The target is a DUF3368 domain-containing protein from Gammaproteobacteria.

Target sequence: MKLLLIPVPFYILINEINNLRVLTLFEQIKLPDLVADELEGYNLNANELNITANVVICPIDHEQSLNIRQKLGQPLIHLTDAAVFILAQNANFSLPVLTDDLALRRQLEARDTLVIGSIGLLIRAYHQQLIDKTDIKSAIDSLFNESSLHLSQAFRLYVQQLLNELNLNF

Starting minibinder sequence: SELEKEIKFSEAILEAAKEGDREGVKEAIDDPDSSGPADFLLKDLFQLDDDKFSSDENIVSFREFYISELKKELEEEQ

Predicted starting complex, target first:
Amino acid sequence: MKLLLIPVPFYILINEINNLRVLTLFEQIKLPDLVADELEGYNLNANELNITANVVICPIDHEQSLNIRQKLGQPLIHLTDAAVFILAQNANFSLPVLTDDLALRRQLEARDTLVIGSIGLLIRAYHQQLIDKTDIKSAIDSLFNESSLHLSQAFRLYVQQLLNELNLNF
Amino acid sequence: SELEKEIKFSEAILEAAKEGDREGVKEAIDDPDSSGPADFLLKDLFQLDDDKFSSDENIVSFREFYISELKKELEEEQ
């Protein structure tokens, strides 16, 4: 399966658990250059990612990213999300996208793009035995500690209830 | 409030699941006014084709739990 984007918090998270094998779910990962630049700010460059996965950095025109926010009528979409949308558009919305940004997800799904979030992907990786119980527990805990996602306590408890069906100790 | 919107959407999903209305569940999740990450997580679970999480019985159980926790959180804000 080809993938268009993995969000920066997810890369940091799976790197922290020392288990980039989750990326092997995908034959190729495409990143806008703006996303790749952001990852380098966290010391996660393409060479490190390409040890485990096939990562391709795709140049996206900055002015095109600015214009797409206006065209979509969604001024709240961050520039990196706009770049992801353009990359999806260039692929005729044929490639799956990983994002936890709900505004971006709504725009992509309106165009029949397959989208998955970080928690859903981690559950898939666990079911495929790419990560173990300790890994998925640590990854989920790190997601809820990541302030940029703003996940509520009610949602945390909901996810814990779902994962208890997998015999995970939360 | 955002909690009140999330409760409303979760209740719609719960009622559809109680009636076995799989298409109603999917329509409620796909509503462009959908307000919560729990709705998108359920959509992700449908993509995984894992009956353990996507059966009507489990949707009902998980959503009753979620609504209860949202209501507790709403009461603490008031």

All structures and binding effects described here were computed rather than measured, so however plausible, they remain predictions.

The first step was Ala38→Arg, in the binder's third helix, where alanine rested against the target's Phe155 and Tyr158. The swap left a far weaker predicted binder. No reliable bound arrangement emerged, probably because a long, charged side chain could not fit where a methyl group had met the aromatic rings. The starting design remained the incumbent, the best so far.

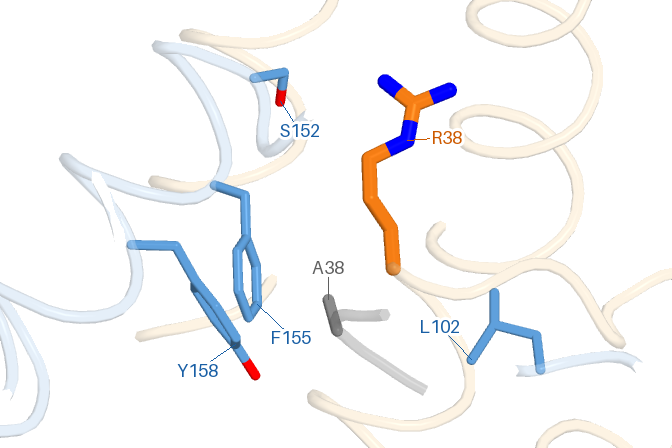
Ala38→Arg, laid onto the earlier design's pose near target Phe155 and Tyr158, with the old side chain gray, the new one orange and target residues blue. Each close-up shows one of several predicted models, with close polar atoms joined by dashes; a bond that most other predictions lack is treated as absent in the text.

Next came Pro37→Glu, at the neighboring binder residue, which also lay against target Phe155. The modelled complex was likely much looser than the incumbent's. Glutamate still reached Phe155, but binder Asp50 lost its hydrogen bond to target His127. A flexible acid may have been a poor substitute for a rigid, nonpolar ring beside an aromatic surface.

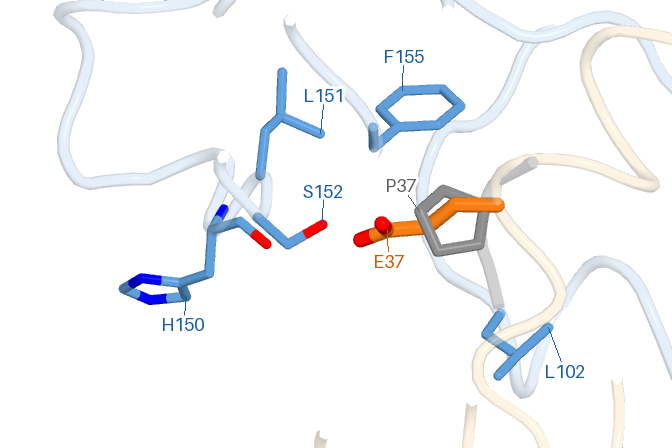
Pro37→Glu, with target Leu102, Ser152 and Phe155.

Leu41→Phe enlarged a third-helix residue nestled among the target's Ile119, Phe155 and Leu162. With it in place, the binder was predicted to underperform the incumbent by a wide margin. It could not be placed on the target with confidence, suggesting that this hydrophobic pocket required a particular shape as well as a greasy occupant.

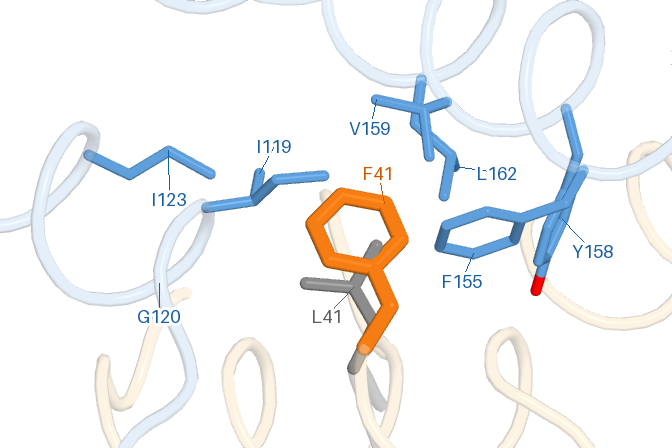
Leu41→Phe, with target Ile119, Phe155, Tyr158 and Leu162.

Asp44→Leu was tried one turn along. The aspartate formed a salt bridge with target Arg105, hydrogen-bonded to the backbone of Gly117 and touched Ile116. Computed binding dropped steeply, and no dependable complex was found. Leucine is similar in size but can make neither polar interaction, which probably explained the loss.

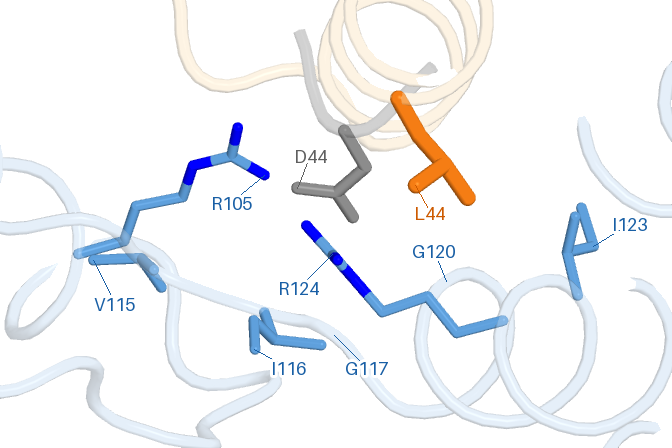
Asp44→Leu, with target Arg105, Ile116 and Gly117.

Phe40→Ser removed a ring in the same helix that leaned on the target's Leu102, Arg105 and Arg106. With this swap, predicted binding improved, and the variant became the incumbent. Serine kept only the contact with Arg105, which binder Lys43 now touched too. The lost contacts did not explain the gain, though the ring may have sat awkwardly on this largely charged patch.

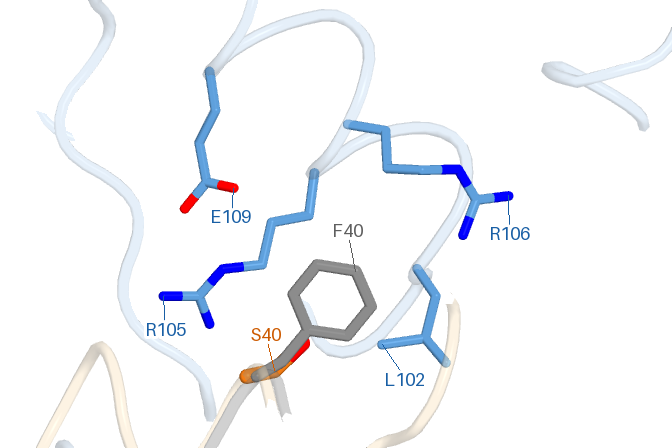
Phe40→Ser, with target Leu102, Arg105, Arg106 and Glu109.

Leu48→Tyr altered the loop after the third helix, where leucine lay against target Arg124. The complex was expected to form less readily. Tyrosine kept that contact and also reached target Met1 and Ile116, but binder Asp44 lost touch with target Gly120, and binder Leu45 with target Leu162. The larger ring may have gained peripheral contacts by disturbing more central ones.

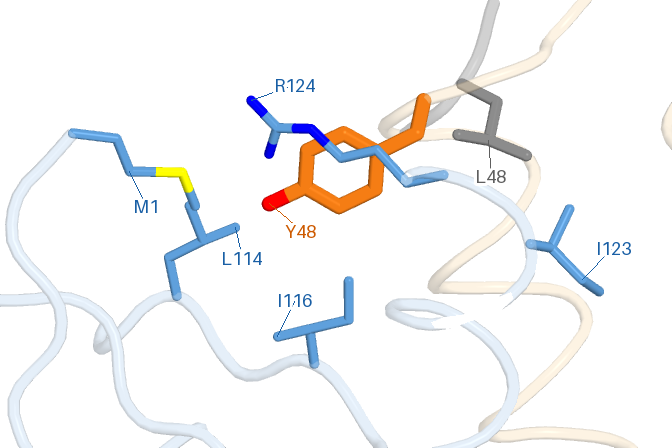
Leu48→Tyr, with target Met1, Ile116 and Arg124.

Ser40→Lys replaced the newly installed serine, which touched target Arg105. This left an about equally good binder in the prediction, so serine stayed. Lysine formed a salt bridge with target Glu109 but also brought its positive charge close to Arg105, and the effects may have cancelled. Since a long side chain did as well as a short one, the earlier gain seemed to owe more to losing phenylalanine than to smallness itself.

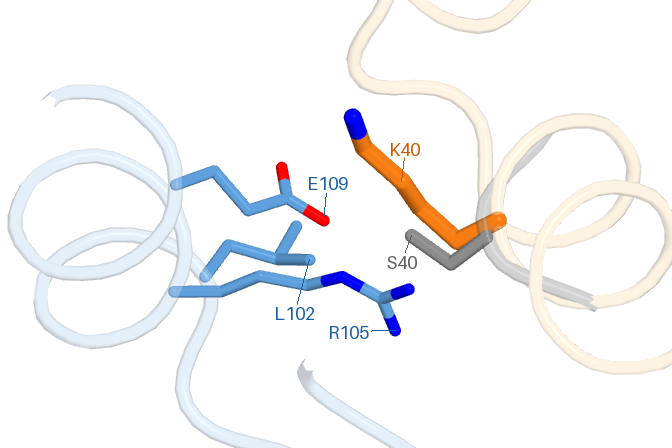
Ser40→Lys, with target Leu102, Arg105 and Glu109.

Gln47→Val changed a residue late in the third helix that touched target Leu114 and hydrogen-bonded to Arg124 and the backbone of Val115. The computed outcome was a binder likely far looser than the incumbent. Valine lay against target Leu114 and Ile116 but made neither hydrogen bond. The added nonpolar contact apparently could not replace the glutamine's amide.

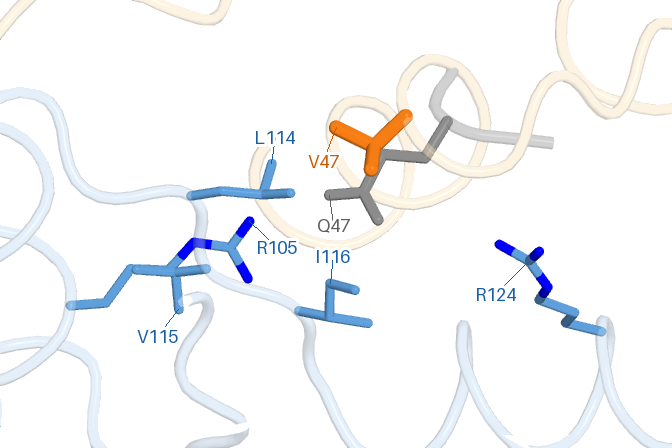
Gln47→Val, with target Leu114, Val115, Ile116 and Arg124.

Leu41→Met returned to the leucine held among target Ile119, Phe155 and Leu162. In the model, this binder appeared to fall well short of the incumbent. As with phenylalanine, no convincing bound structure emerged. Methionine is hydrophobic and close to leucine in volume, so its longer, unbranched shape was the likely problem.

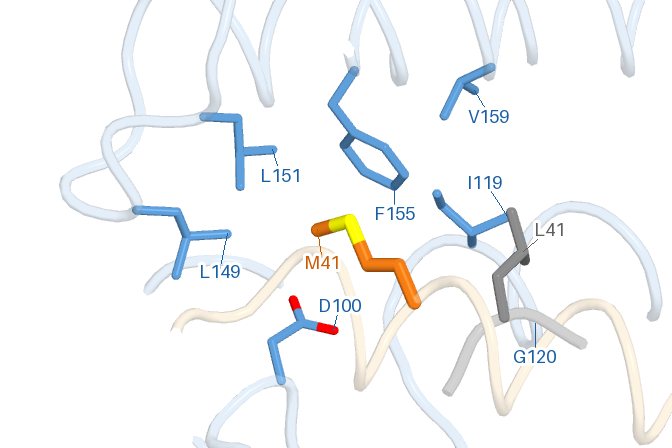
Leu41→Met, with target Ile119, Phe155 and Val159.

The next step tried Asp44→Ser, at the aspartate that paired with target Arg105, bonded to the Gly117 backbone and touched Ile116 and Gly120. Binding fell sharply, according to the model. Serine only grazed target Gly120 and Arg124, and binder Gln47 lost its hydrogen bond to the target's Val115 backbone. Taken with leucine, this suggested that the site needed the charge and reach of a carboxylate.

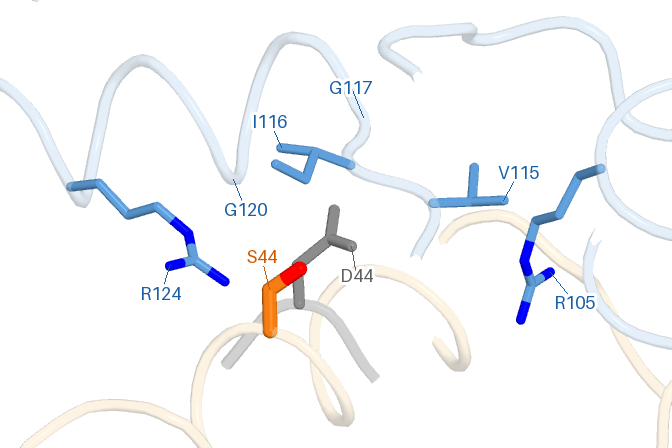
Asp44→Ser, with target Arg105, Gly117, Gly120 and Arg124.

Ala38→Ile put a branched hydrocarbon where alanine met target Phe155 and Tyr158. With it, predicted binding weakened greatly. Isoleucine kept both contacts and added target Ala154, but binder Phe62 and Phe65 lost touch with target Leu162 and Tyr158, respectively, and binder Gln47 lost its bond to the target backbone. Like arginine, it was probably too bulky, and may have wedged the surfaces apart.

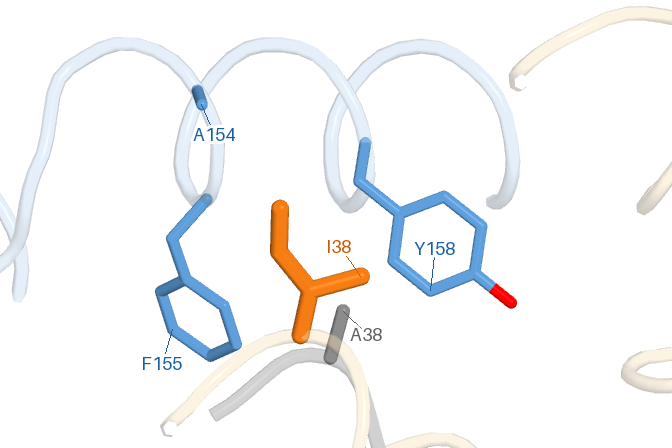
Ala38→Ile, with target Ala154, Phe155 and Tyr158.

Gln47→His offered a polar ring in place of the glutamine that touched target Leu114 and bonded to Val115 and Arg124. The binder was then expected to form its complex less readily. Histidine retained the Leu114 contact but, like valine, made neither hydrogen bond. Polarity alone seemed insufficient, perhaps because the ring could not put its donor and acceptor where the amide had.

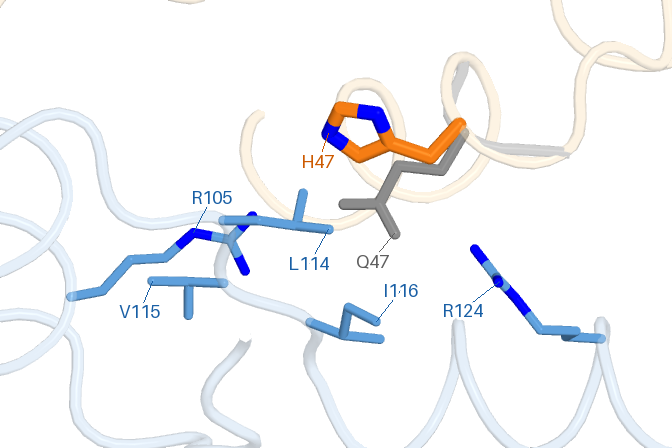
Gln47→His, with target Leu114, Val115 and Arg124.

Lys43→Tyr replaced a third-helix lysine that formed a salt bridge with target Glu109 while lying close to the like-charged Arg105. The swap left a binder predicted to be much weaker, with no trustworthy placement on the target. Any relief from repulsion was probably outweighed by losing the salt bridge, by the ring's bulk, or by both.

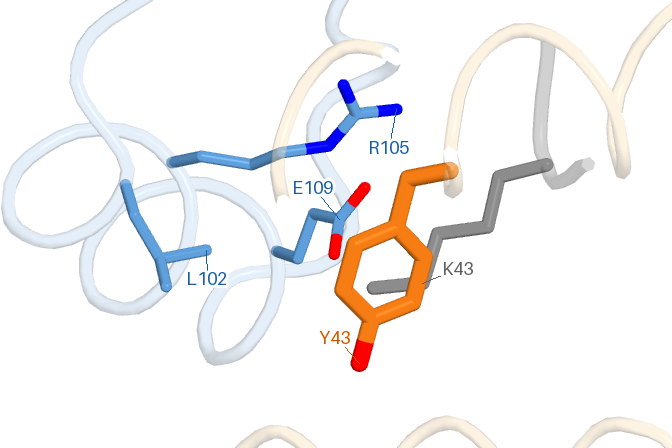
Lys43→Tyr, with target Leu102, Arg105 and Glu109.

Phe65→His moved to the binder's fourth helix, where phenylalanine lay across target Leu157, Tyr158 and Gln161. The modelled binder was likely on par with the incumbent, which was kept. Histidine touched only Gln161, and binder Ser61 gained a hydrogen bond to that same residue. The new bond may have offset the lost packing, or that packing may have contributed little.

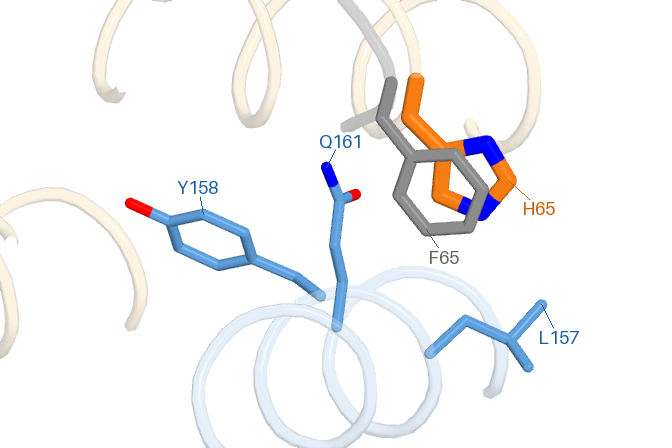
Phe65→His, with target Leu157, Tyr158 and Gln161.

Leu41→Ile merely shifted a branch in the side chain that sat among target Ile119, Phe155 and Leu162. With it in place, the binder appeared in the computation to trail the incumbent badly. Isoleucine touched the same residues, but binder Asp44 and Leu45 lost contact with target Ile116 and Ile123, respectively. Branching next to the backbone may have nudged the helix out of position. Together with phenylalanine and methionine, this pointed to a pocket closely fitted to leucine.

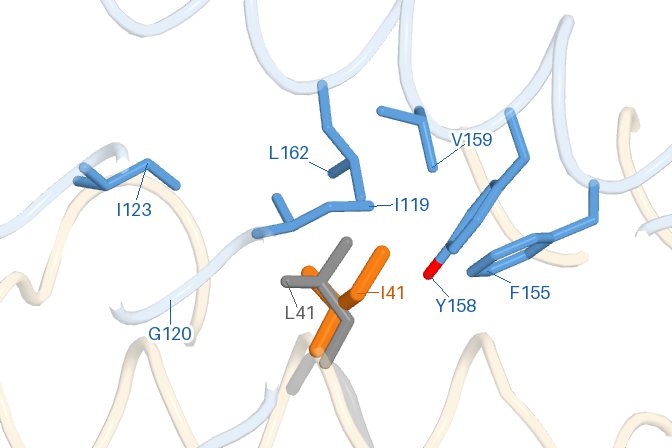
Leu41→Ile, with target Ile119, Ile123, Phe155 and Leu162.

Phe62→Val was tried in the fourth helix, where the ring spanned target Tyr158, Gln161, Leu162 and Glu165. Modelled binding rose, and the variant took over as the incumbent. Valine kept the hydrophobic partners, Tyr158 and Leu162, and gave up the polar ones. Further along the helix, binder Glu73 gained contact with target Ala154, while binder Tyr66 lost target Phe155. The smaller side chain may have let the helix settle more comfortably.

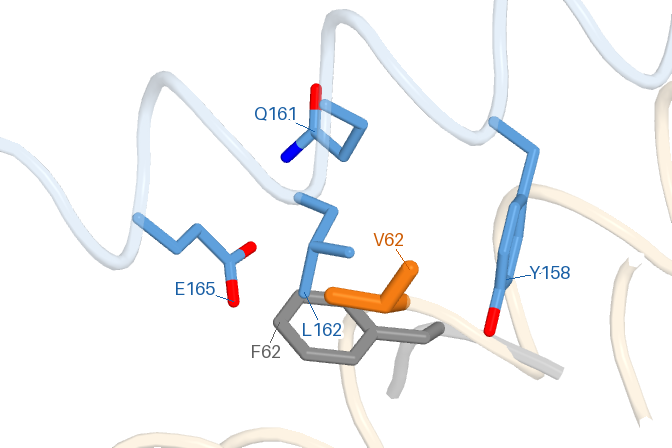
Phe62→Val, with target Tyr158, Gln161, Leu162 and Glu165.

Gly36→Val added a side chain in the loop before the third helix, where glycine only brushed target Leu102. With this swap, computed binding weakened. Valine made hardly any contact either, although binder Pro37 now met Leu102 and binder Glu73 lost its packing against target Ala154. These shifts offered no clear explanation, but the loop may have needed a backbone conformation that comes easily only to glycine.

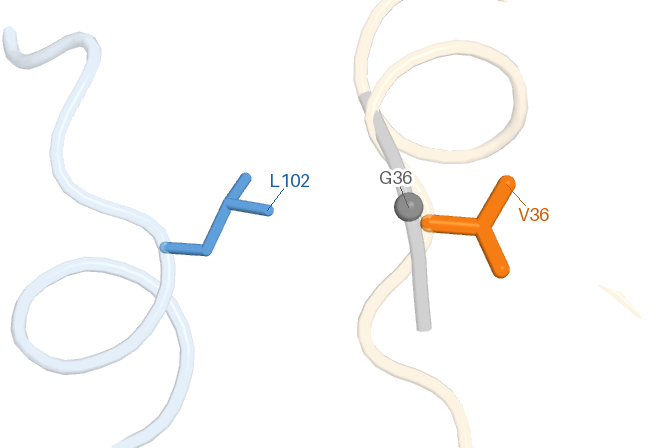
Gly36→Val, with target Leu102.

Val25→Ile lengthened a residue in the binder's second helix that had no lasting contact with the target. The complex was expected to form about as readily as before, and the incumbent stayed. Isoleucine also remained clear of the target, so this conservative swap presumably had little to act on.

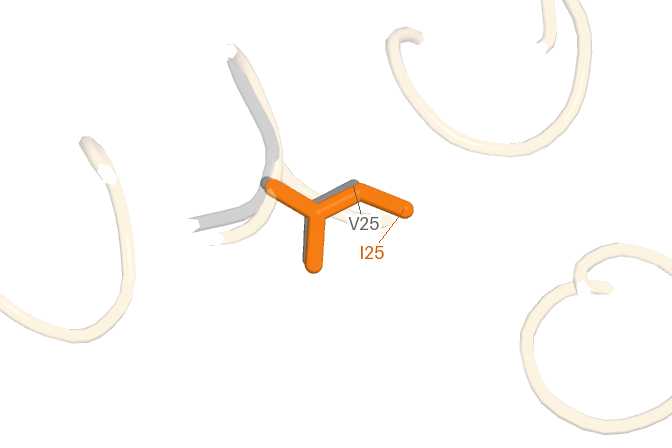
Val25→Ile, with no target residue near enough to be drawn.

The best design overall carried Phe40→Ser and Phe62→Val. It was predicted to bind far better than the starting design, and its interface was modelled with confidence.

Final minibinder sequence: SELEKEIKFSEAILEAAKEGDREGVKEAIDDPDSSGPADSLLKDLFQLDDDKFSSDENIVSVREFYISELKKELEEEQ

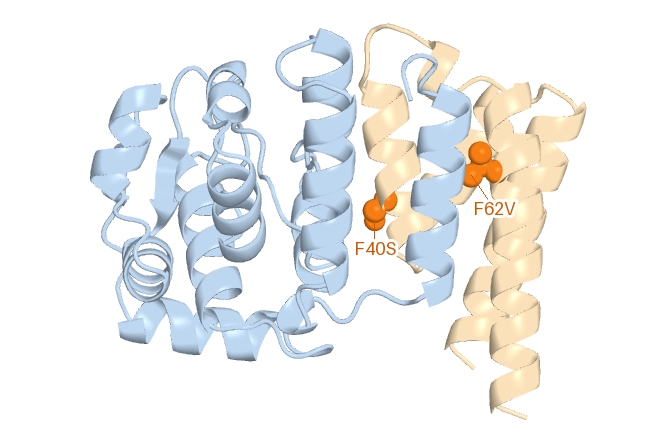
The whole final complex, with the target pale blue, the binder pale orange and the side chains that differ from the start as orange spheres.

Against this target, the predictions favored a closely fitted hydrophobic center on the binder's third helix. That meant leucine at 41, facing target Ile119 and Leu162, a small alanine at 38 against Phe155 and Tyr158, and proline at 37 beside Phe155, with glycine just before it. Beside this center they favored precise polar partners: Asp44 for target Arg105 and the Gly117 backbone, Gln47 for Arg124 and the Val115 backbone, and Lys43 for Glu109.

Elsewhere, the predictions favored shedding certain aromatic rings. Binder position 40 did better with serine or lysine than with phenylalanine, position 62 preferred a compact valine against target Tyr158 and Leu162, and position 48 preferred leucine to tyrosine. Position 65 accepted either phenylalanine or histidine. The changes to avoid, by these predictions, were enlarging Ala38, reshaping Leu41, and giving up the salt bridges and hydrogen bonds of Lys43, Asp44 and Gln47, even in exchange for extra nonpolar contact.